# Shaping a minibinder for a Clostridium LpdD-like protein

The target is the LpdD-like chaperone-like domain-containing protein from Clostridium.

Target sequence: MIKIERCYKNINIKLEAIFVGDDLCAVVTGGDKPHVGAISVYSKEEGIKTISLKNHKDYIIGEIFINSIKDSFNGNISVSCGIHIDNISKEQIEDIYECCNKIFQESKVELYKVTTNLNEVEK

Starting binder: NYLREISDMFLEKVGETVGMEVEERAARLLEIRAILNEFLNGVSDEEDDAEDVAWAYVYMVFRINSAIENGRPVDTSLMLRFLQ

The predicted pose of the binder on its target:
């Protein structure tokens, strides 16, 4: 239902998300060898709970996603995350964050549009 | 290690801002963000934990920027996982 993809300095990052009832299920992937390194789930009652694979910091991006949208989205959120670049530099990590931040801000706009249309029985 | 150092520094400095008024907190958070950036720049890419420090730095910047934008204190409840 929602798909946002950006490429910056040869770093490609993609967000895909579907609705599960009023809740959101998302996947964020990118880099040279995208995979699943972590999964996070969020509810307003319980907060964020994350399981990550050994030696992966991918969960940071998933938690940034949740924190970017949770104040403007009422449902539960799950996100699977895997961004991988071999021998990644500090500069590339900052570039990933900049790219992700733009994707996640765009996702807030898309979520608002979809949830507003669902609440307003449209033509 | 550098990951523990940046994490401890972040938690201490942002904790000091909790009771501040919105404008004072925002100004202090900008200073803290600059301090974190200087810390990151001082960690060589060849250090064993340089990647982890950079990821932690990105998350810290995200939380600081969010707090400045929303006028709310920095939420540090999840930062302890960086130390695991």
């Amino acid at each position: 239902m929602i798909k946002i993809e950006r490429c910056y300095k040869n770093i490609n990052i993609k967000l895909e998300a579907i609705f599960v009832g009023d809740d959101l299920c998302a996947v964020v992937t990118g880099g040279d060898k995208p995979h699943v390194g972590a999964i996070s789930v969020y509810s307003k009652e319980e907060g964020i709970k994350t399981i990550s694979l050994k030696n992966h910091k991918d969960y940071i991006i998933g938690e940034i996603f949740i924190n970017s949208i949770k104040d403007s989205f009422n449902g539960n959120i799950s996100v699977s995350c895997g961004i991988h670049i071999d021998n990644i530099s500090k500069e590339q990590i900052e570039d990933i964050y900049e790219c992700c931040n733009k994707i996640f801000q765009e996702s807030k706009v898309e979520l608002y549009k979809v949830t507003t249309n669902l609440n307003e029985v449209e033509k | 290690n550098y990951l523990r150092e940046i994490s401890d520094m972040f938690l201490e400095k942002v904790g000091e801002t909790v009771g501040m008024e919105v404008e004072e907190r925002a100004a202090r958070l900008l200073e803290i963000r600059a301090i974190l950036n200087e810390f990151l720049n001082g960690v060589s890419d060849e250090e064993d934990d340089a990647e982890d420090v950079a990821w932690a730095y990105v998350y810290m910047v995200f939380r600081i920027n969010s707090a400045i934008e929303n006028g709310r204190p920095v939420d540090t409840s999840l930062m302890l996982r960086f130390l695991q």

Every structure here, and every gain, loss or lack of change, is a computational estimate rather than a measurement.

## The binder's loop and third helix

Round 1. What happens if the starting binder, our first template, takes the swaps Val43→Gln and Asn65→Leu? Val43, in a loop, makes a backbone hydrogen bond to target Lys90, while Asn65, on helix 3, grazes target Tyr97.

Prediction: The variant is a much poorer predicted binder, so the template stays. It cannot be placed reliably on the target, leaving no contacts to show which swap is responsible.

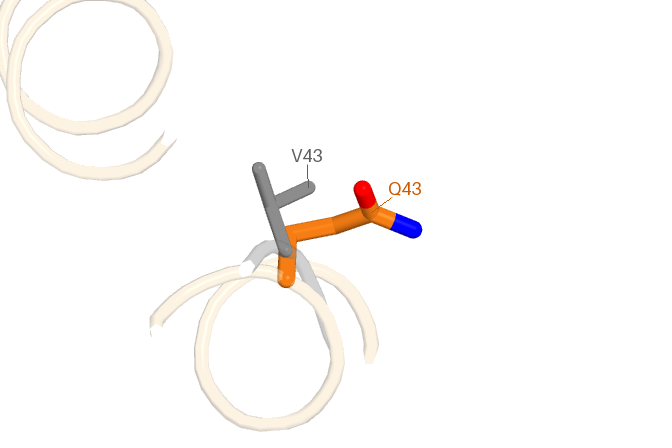
Val43→Gln, with the old binder overlaid on the new pose, old side chain gray and new orange; target residues, blue elsewhere, are too distant to draw. In every panel, a dashed line is a polar contact in that particular model; the text follows the consensus of the predictions, so the two can differ.

Round 2. Phe62, on binder helix 3, rests against target Ile64, Asn67 and Tyr97. What does Phe62→His do?

Prediction: Expected affinity is about the same, and the template keeps Phe62. Histidine touches the same residues, and binder Leu40 gains contact with target Glu94. A more polar ring can apparently fill this space equally well.

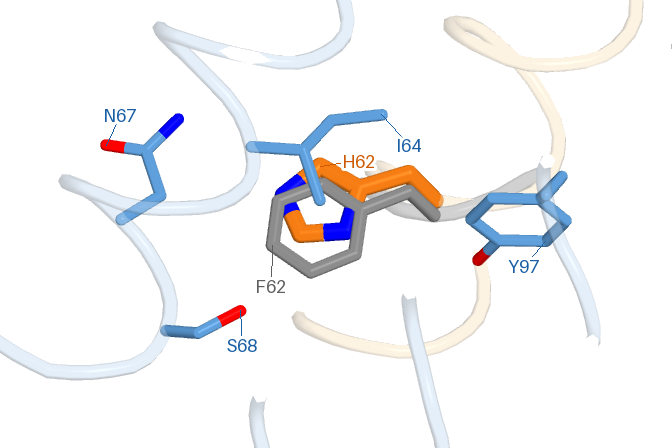
Phe62→His with target Ile64, Asn67, Ser68 and Tyr97.

Round 3. The binder's loop residue Asp45 lies against target Lys90 and hydrogen-bonds to its backbone, while Glu51, on helix 3, touches target Ile88. What if both turn hydrophobic, through Asp45→Leu and Glu51→Ile?

Prediction: The pair is expected to reduce affinity sharply. Leu45 touches target Ser89 and Lys90 without the hydrogen bond, Ile51 finds no lasting partner, and binder Leu40 stops packing against Lys90. The missing bond may matter, though neither swap is tested alone.

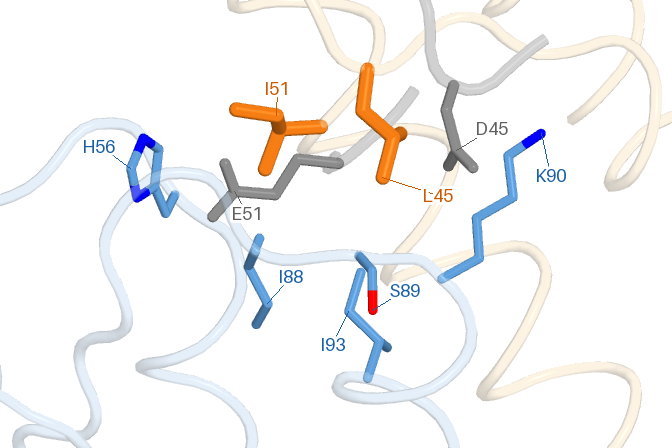
Asp45→Leu and Glu51→Ile with target His56, Ile88, Ser89, Lys90 and Ile93.

Round 4. Val58, on binder helix 3, sits against target Ile93 and Tyr97. How does Val58→Leu fare?

Prediction: This is a poorer predicted binder. Leu58 keeps Tyr97 but loses Ile93. Despite new contacts elsewhere, binder Asp45 and Ala54 lose their packing against target Lys90, suggesting that the longer side chain shifts the helix.

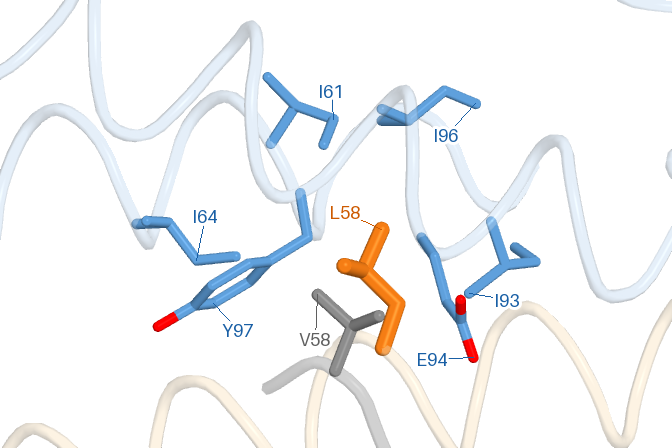
Val58→Leu among target residues including Ile64, Ile93 and Tyr97.

## Along the target helix from Lys90 to Tyr97

Round 5. Asn37, on binder helix 2, has no lasting contact with the target. What follows from Asn37→Lys?

Prediction: The swap is expected to enhance affinity, and it joins the template. Lys37 forms a salt bridge with target Glu94, which binder Leu40 now touches too. Lysine probably supplies the reach and positive charge that asparagine lacks.

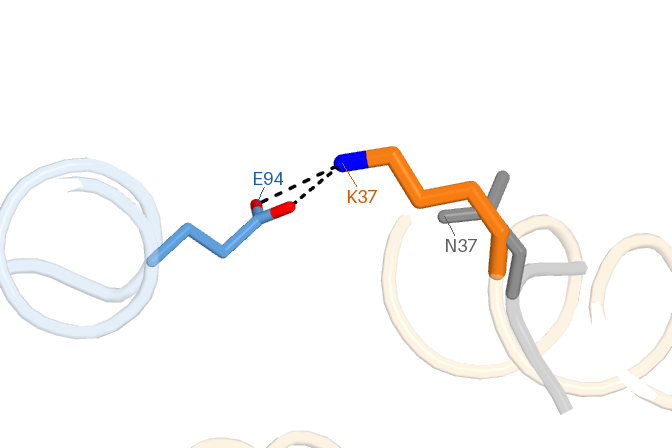
Asn37→Lys with target Glu94.

Round 6. What about Ala54→Leu, where binder helix 3 meets target Lys90 and Ile93?

Prediction: A much poorer predicted binder results. Leu54 keeps both neighbours and adds target Ile88, but binder Asp45 loses its hold on Lys90, and Leu40 leaves target Glu94. The extra bulk seems to wedge the surfaces apart.

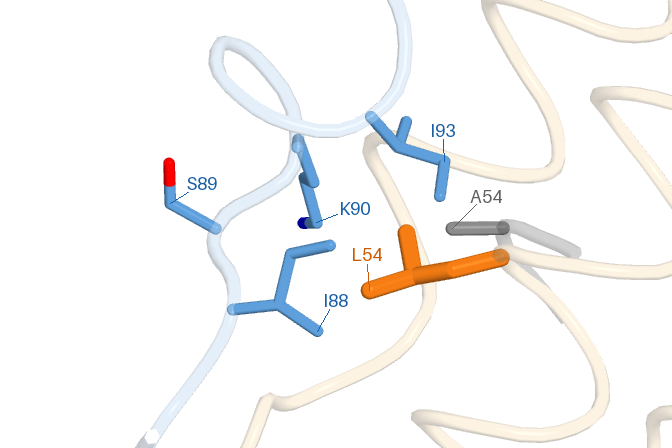
Ala54→Leu with target Ile88, Ser89, Lys90 and Ile93.

Round 7. Binder Val58 contacts target Ile93 and Tyr97, and Phe62 contacts target Ile64, Asn67 and Tyr97. What comes of Val58→Arg with Phe62→Leu?

Prediction: Together they are expected to reduce affinity greatly, and no dependable bound arrangement emerges. A long, charged arginine plausibly fits this hydrophobic patch badly, although losing the ring at position 62 may contribute.

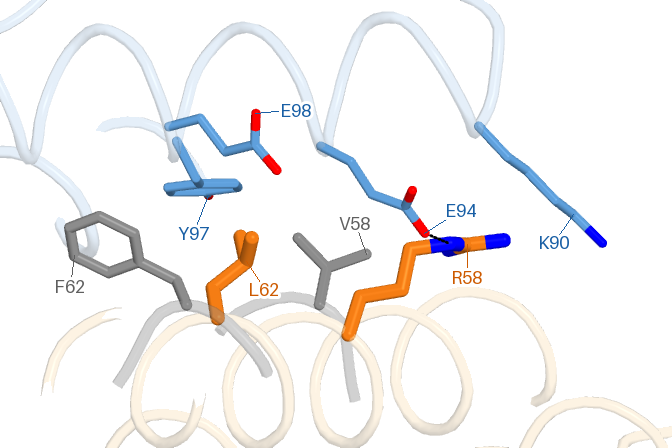
Val58→Arg and Phe62→Leu, with the old binder overlaid on the new pose, near target Lys90, Glu94, Tyr97 and Glu98.

## The third helix and the loop beyond it

Round 8. The binder's Tyr59 lies against target Ile60, Glu63 and Ile64 and hydrogen-bonds to Glu63, while Asn65 brushes target Tyr97. Where do Tyr59→Ile and Asn65→Met lead?

Prediction: The variant is a better predicted binder, and both swaps enter the template. Ile59 touches only target Ile60, and Met65 has no stable partner. Binder Leu78 now reaches target Glu63 and Phe82 reaches target Lys57, while Trp55 loses target Ile96. A smaller residue at 59 may let helix 4 settle closer, but the credit cannot be divided.

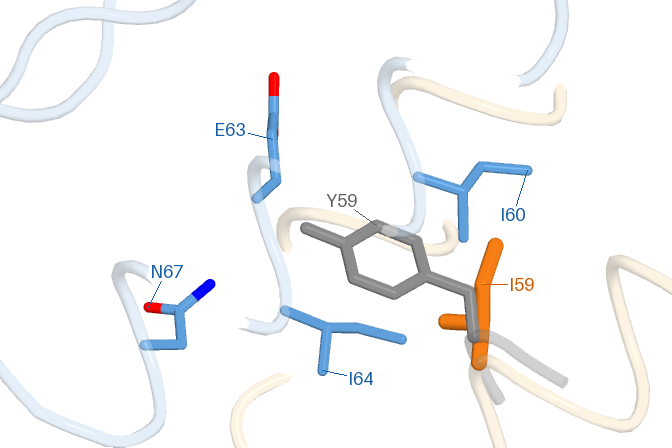
Tyr59→Ile with target Ile60, Glu63, Ile64 and Asn67.

Round 9. Binder Ala54 nestles against target Lys90 and Ile93, and Arg72, in the loop after helix 3, forms a salt bridge with target Asp71. What do Ala54→Gln and Arg72→Asn bring?

Prediction: This is a far poorer predicted binder, with no trustworthy placement on the target. Crowding at position 54 would agree with round 6, though the charge at 72 is removed as well.

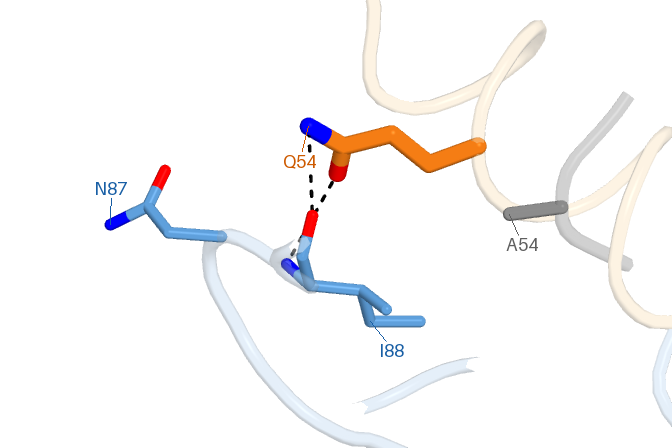
Ala54→Gln, with the old binder overlaid on the new pose, near target Asn87 and Ile88.

Round 10. On binder helix 3, Arg63 skims target Asn67, and Met65 makes no persistent contact. What is the effect of Arg63→Asn with Met65→Asn?

Prediction: The pair is expected to enhance affinity, and the template takes both, restoring the original residue at 65. Asn63 has no regular partner and Asn65 only grazes target Tyr97, while binder Glu51 loses a contact with target Ile93. These contacts do not explain the gain.

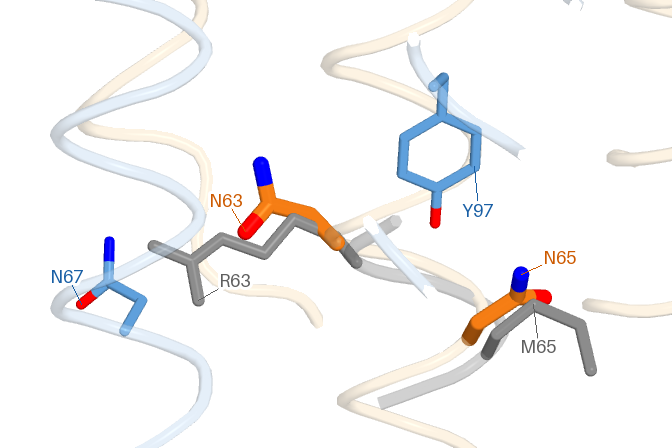
Arg63→Asn and Met65→Asn with target Asn67 and Tyr97.

## Around target Lys90, Glu94 and Glu63

Round 11. Asn41, on binder helix 2, just reaches target Lys90. How does the design respond to Asn41→Asp?

Prediction: Expected affinity hardly moves, and the template keeps Asn41. Asp41 lies near the similarly charged target Glu94, but any repulsion seems to cost little at this peripheral position.

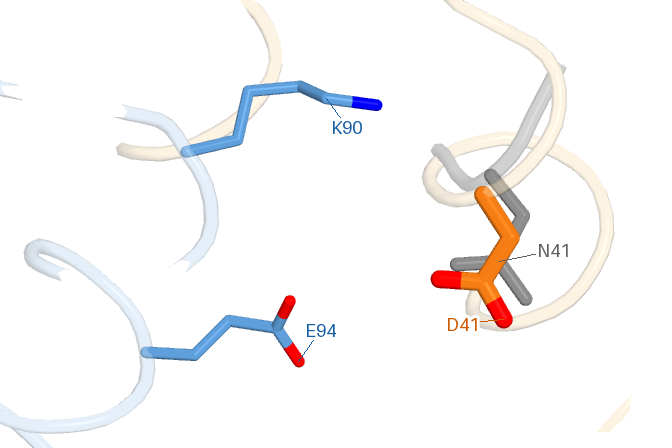
Asn41→Asp with target Lys90 and Glu94.

Round 12. Leu40, on binder helix 2, touches target Lys90 and Glu94, with a backbone hydrogen bond to Lys90. Leu78, on helix 4, leans on target Tyr59 and Glu63. What of Leu40→Tyr with Leu78→Asp?

Prediction: They make a poorer predicted binder. Tyr40 adds hydrogen bonds to Glu94 and the Lys90 backbone, yet Glu94 loses its contacts with binder Lys37 and Tyr57. Asp78 puts negative charge beside Glu63. The broken salt bridge, the repulsion or both could outweigh the new bonds.

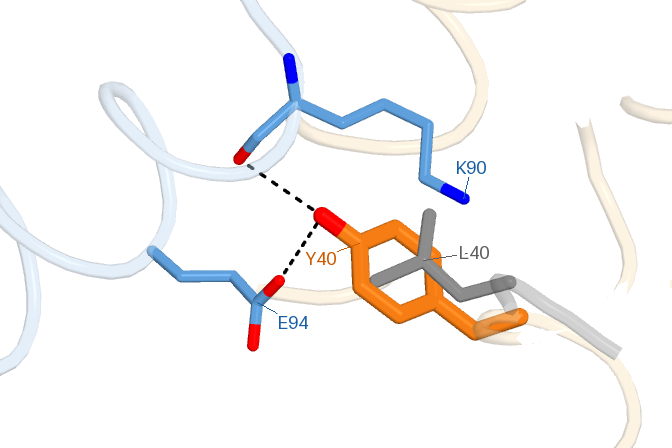
Leu40→Tyr with target Lys90 and Glu94.

Round 13. Binder Ala54 meets target Lys90 and Ile93, and Ile59 meets target Ile60. What should we expect from Ala54→Glu with Ile59→Trp?

Prediction: These swaps are expected to reduce affinity steeply. Trp59 still touches Ile60, while Glu54 brings its negative charge close to target Glu94. Binder Asp45 trades its hydrogen bond to the Lys90 backbone for a salt bridge. Bulk and charge at 54 are likely causes, though the tryptophan may share the blame.

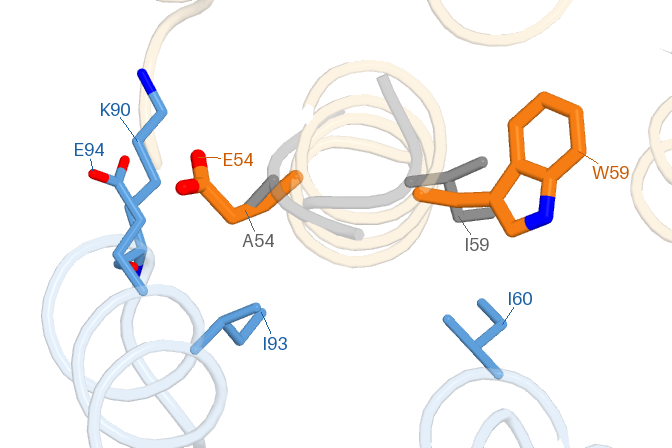
Ala54→Glu and Ile59→Trp with target Ile60, Lys90, Ile93 and Glu94.

Round 14. Target Lys90 has a glancing contact with binder Asn41 and a hydrogen bond to the backbone of binder Val43. How do Asn41→Met and Val43→Lys play out?

Prediction: The result is a much poorer predicted binder. Met41 rests on Lys90, but the hydrogen bonds from binder positions 43 and 45 disappear, as does the packing of Leu40. Lys43 may be repelled by Lys90 and unsettle the loop, though its effect is not isolated.

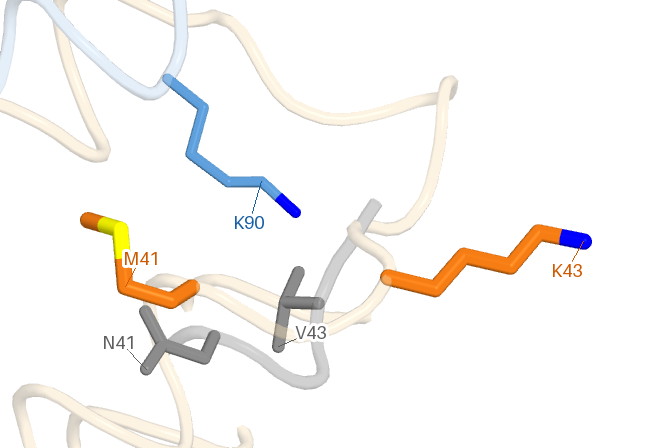
Asn41→Met and Val43→Lys with target Lys90.

Round 15. Arg81, on binder helix 4, forms a salt bridge with target Glu63. What happens with Arg81→Val?

Prediction: The variant is a comparable predicted binder, and the template keeps Arg81. Val81 makes no sustained contact, so the bridge probably adds little, as is common for ion pairs exposed to water.

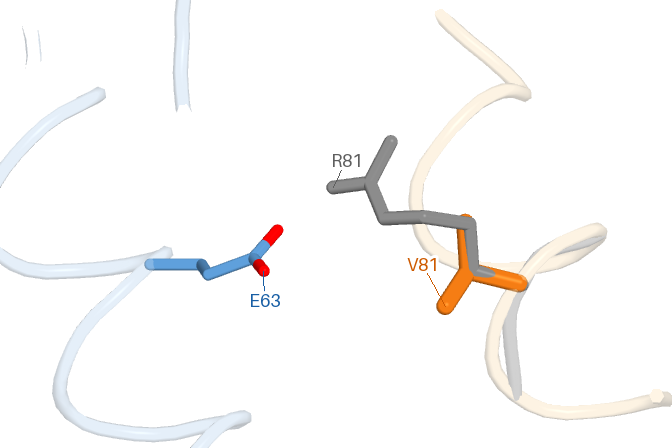
Arg81→Val with target Glu63.

## The aromatic residues of the third helix

Round 16. Binder Phe62 covers target Ile64, Asn67 and Tyr97, and Arg72 pairs with target Asp71. What results from Phe62→His with Arg72→Glu?

Prediction: Affinity is expected to stay roughly level, and neither swap is kept. His62 retains Ile64 and Tyr97, binder Val61 also reaches Tyr97, and Glu72 has no steady partner. Since histidine alone is neutral in round 2, this salt bridge also looks dispensable.

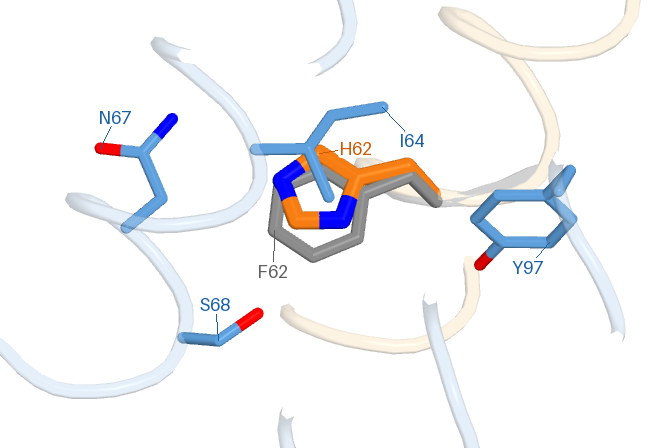
Phe62→His with target Ile64, Asn67, Ser68 and Tyr97.

Round 17. Binder Trp55 spans target Lys57, Ile60, Ile61 and Ile93, while Phe62 lies on target Ile64, Asn67 and Tyr97. How do Trp55→Met and Phe62→Trp compare with the template?

Prediction: They are expected to reduce affinity severely. Met55 loses Ile60 and Ile61, and Trp62 loses Tyr97. Methionine probably cannot cover the surface that a broad indole does, but the larger ring at 62 may also fit badly.

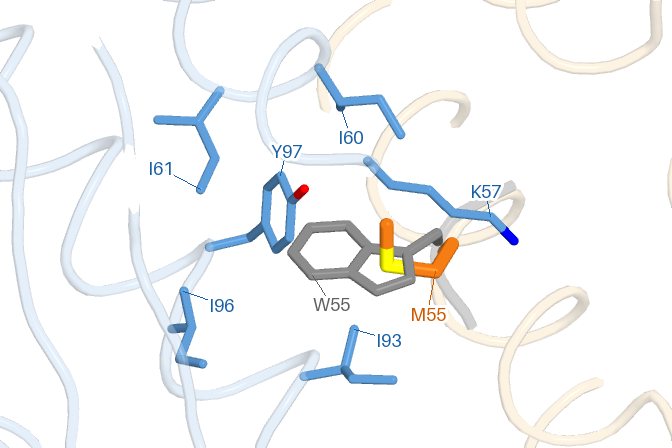
Trp55→Met with target Lys57, Ile60, Ile61, Ile93, Ile96 and Tyr97.

## The whole interface

The best design is the template from round 10. It carries Asn37→Lys, Tyr59→Ile and Arg63→Asn, and is a far better predicted binder than the start.

Final binder: NYLREISDMFLEKVGETVGMEVEERAARLLEIRAILKEFLNGVSDEEDDAEDVAWAYVIMVFNINSAIENGRPVDTSLMLRFLQ

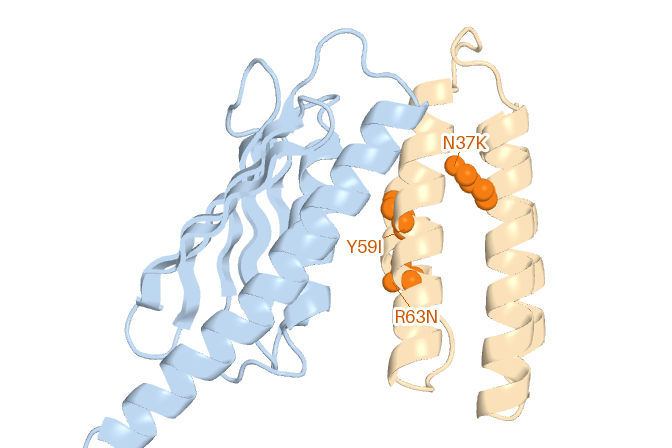
The final complex, target pale blue and binder pale orange, with side chains that differ from the start as orange spheres.

What does this target want from a binder? The predictions favor a closely fitted hydrophobic face on helix 3, set against target Ile60, Ile61, Ile64, Ile93 and Tyr97. That face has tiny Ala54, broad Trp55, compact Val58 and a ring at 62, either phenylalanine or histidine. Ile59 and Asn63 belong to the best design, although each arrives with another swap.

Near target Lys90, the predictions favor keeping the hydrogen bonds made by binder Leu40, Val43 and Asp45, with a lysine at 37 to pair with target Glu94. The salt bridges from binder Arg72 and Arg81 appear to matter less.

The clearest thing to avoid is extra bulk at binder position 54 or 58, where leucine alone lowers predicted affinity. Paired swaps also caution against replacing Trp55, disturbing the loop at 43 and 45, or placing an acid at 54 or 78 beside the target's glutamates.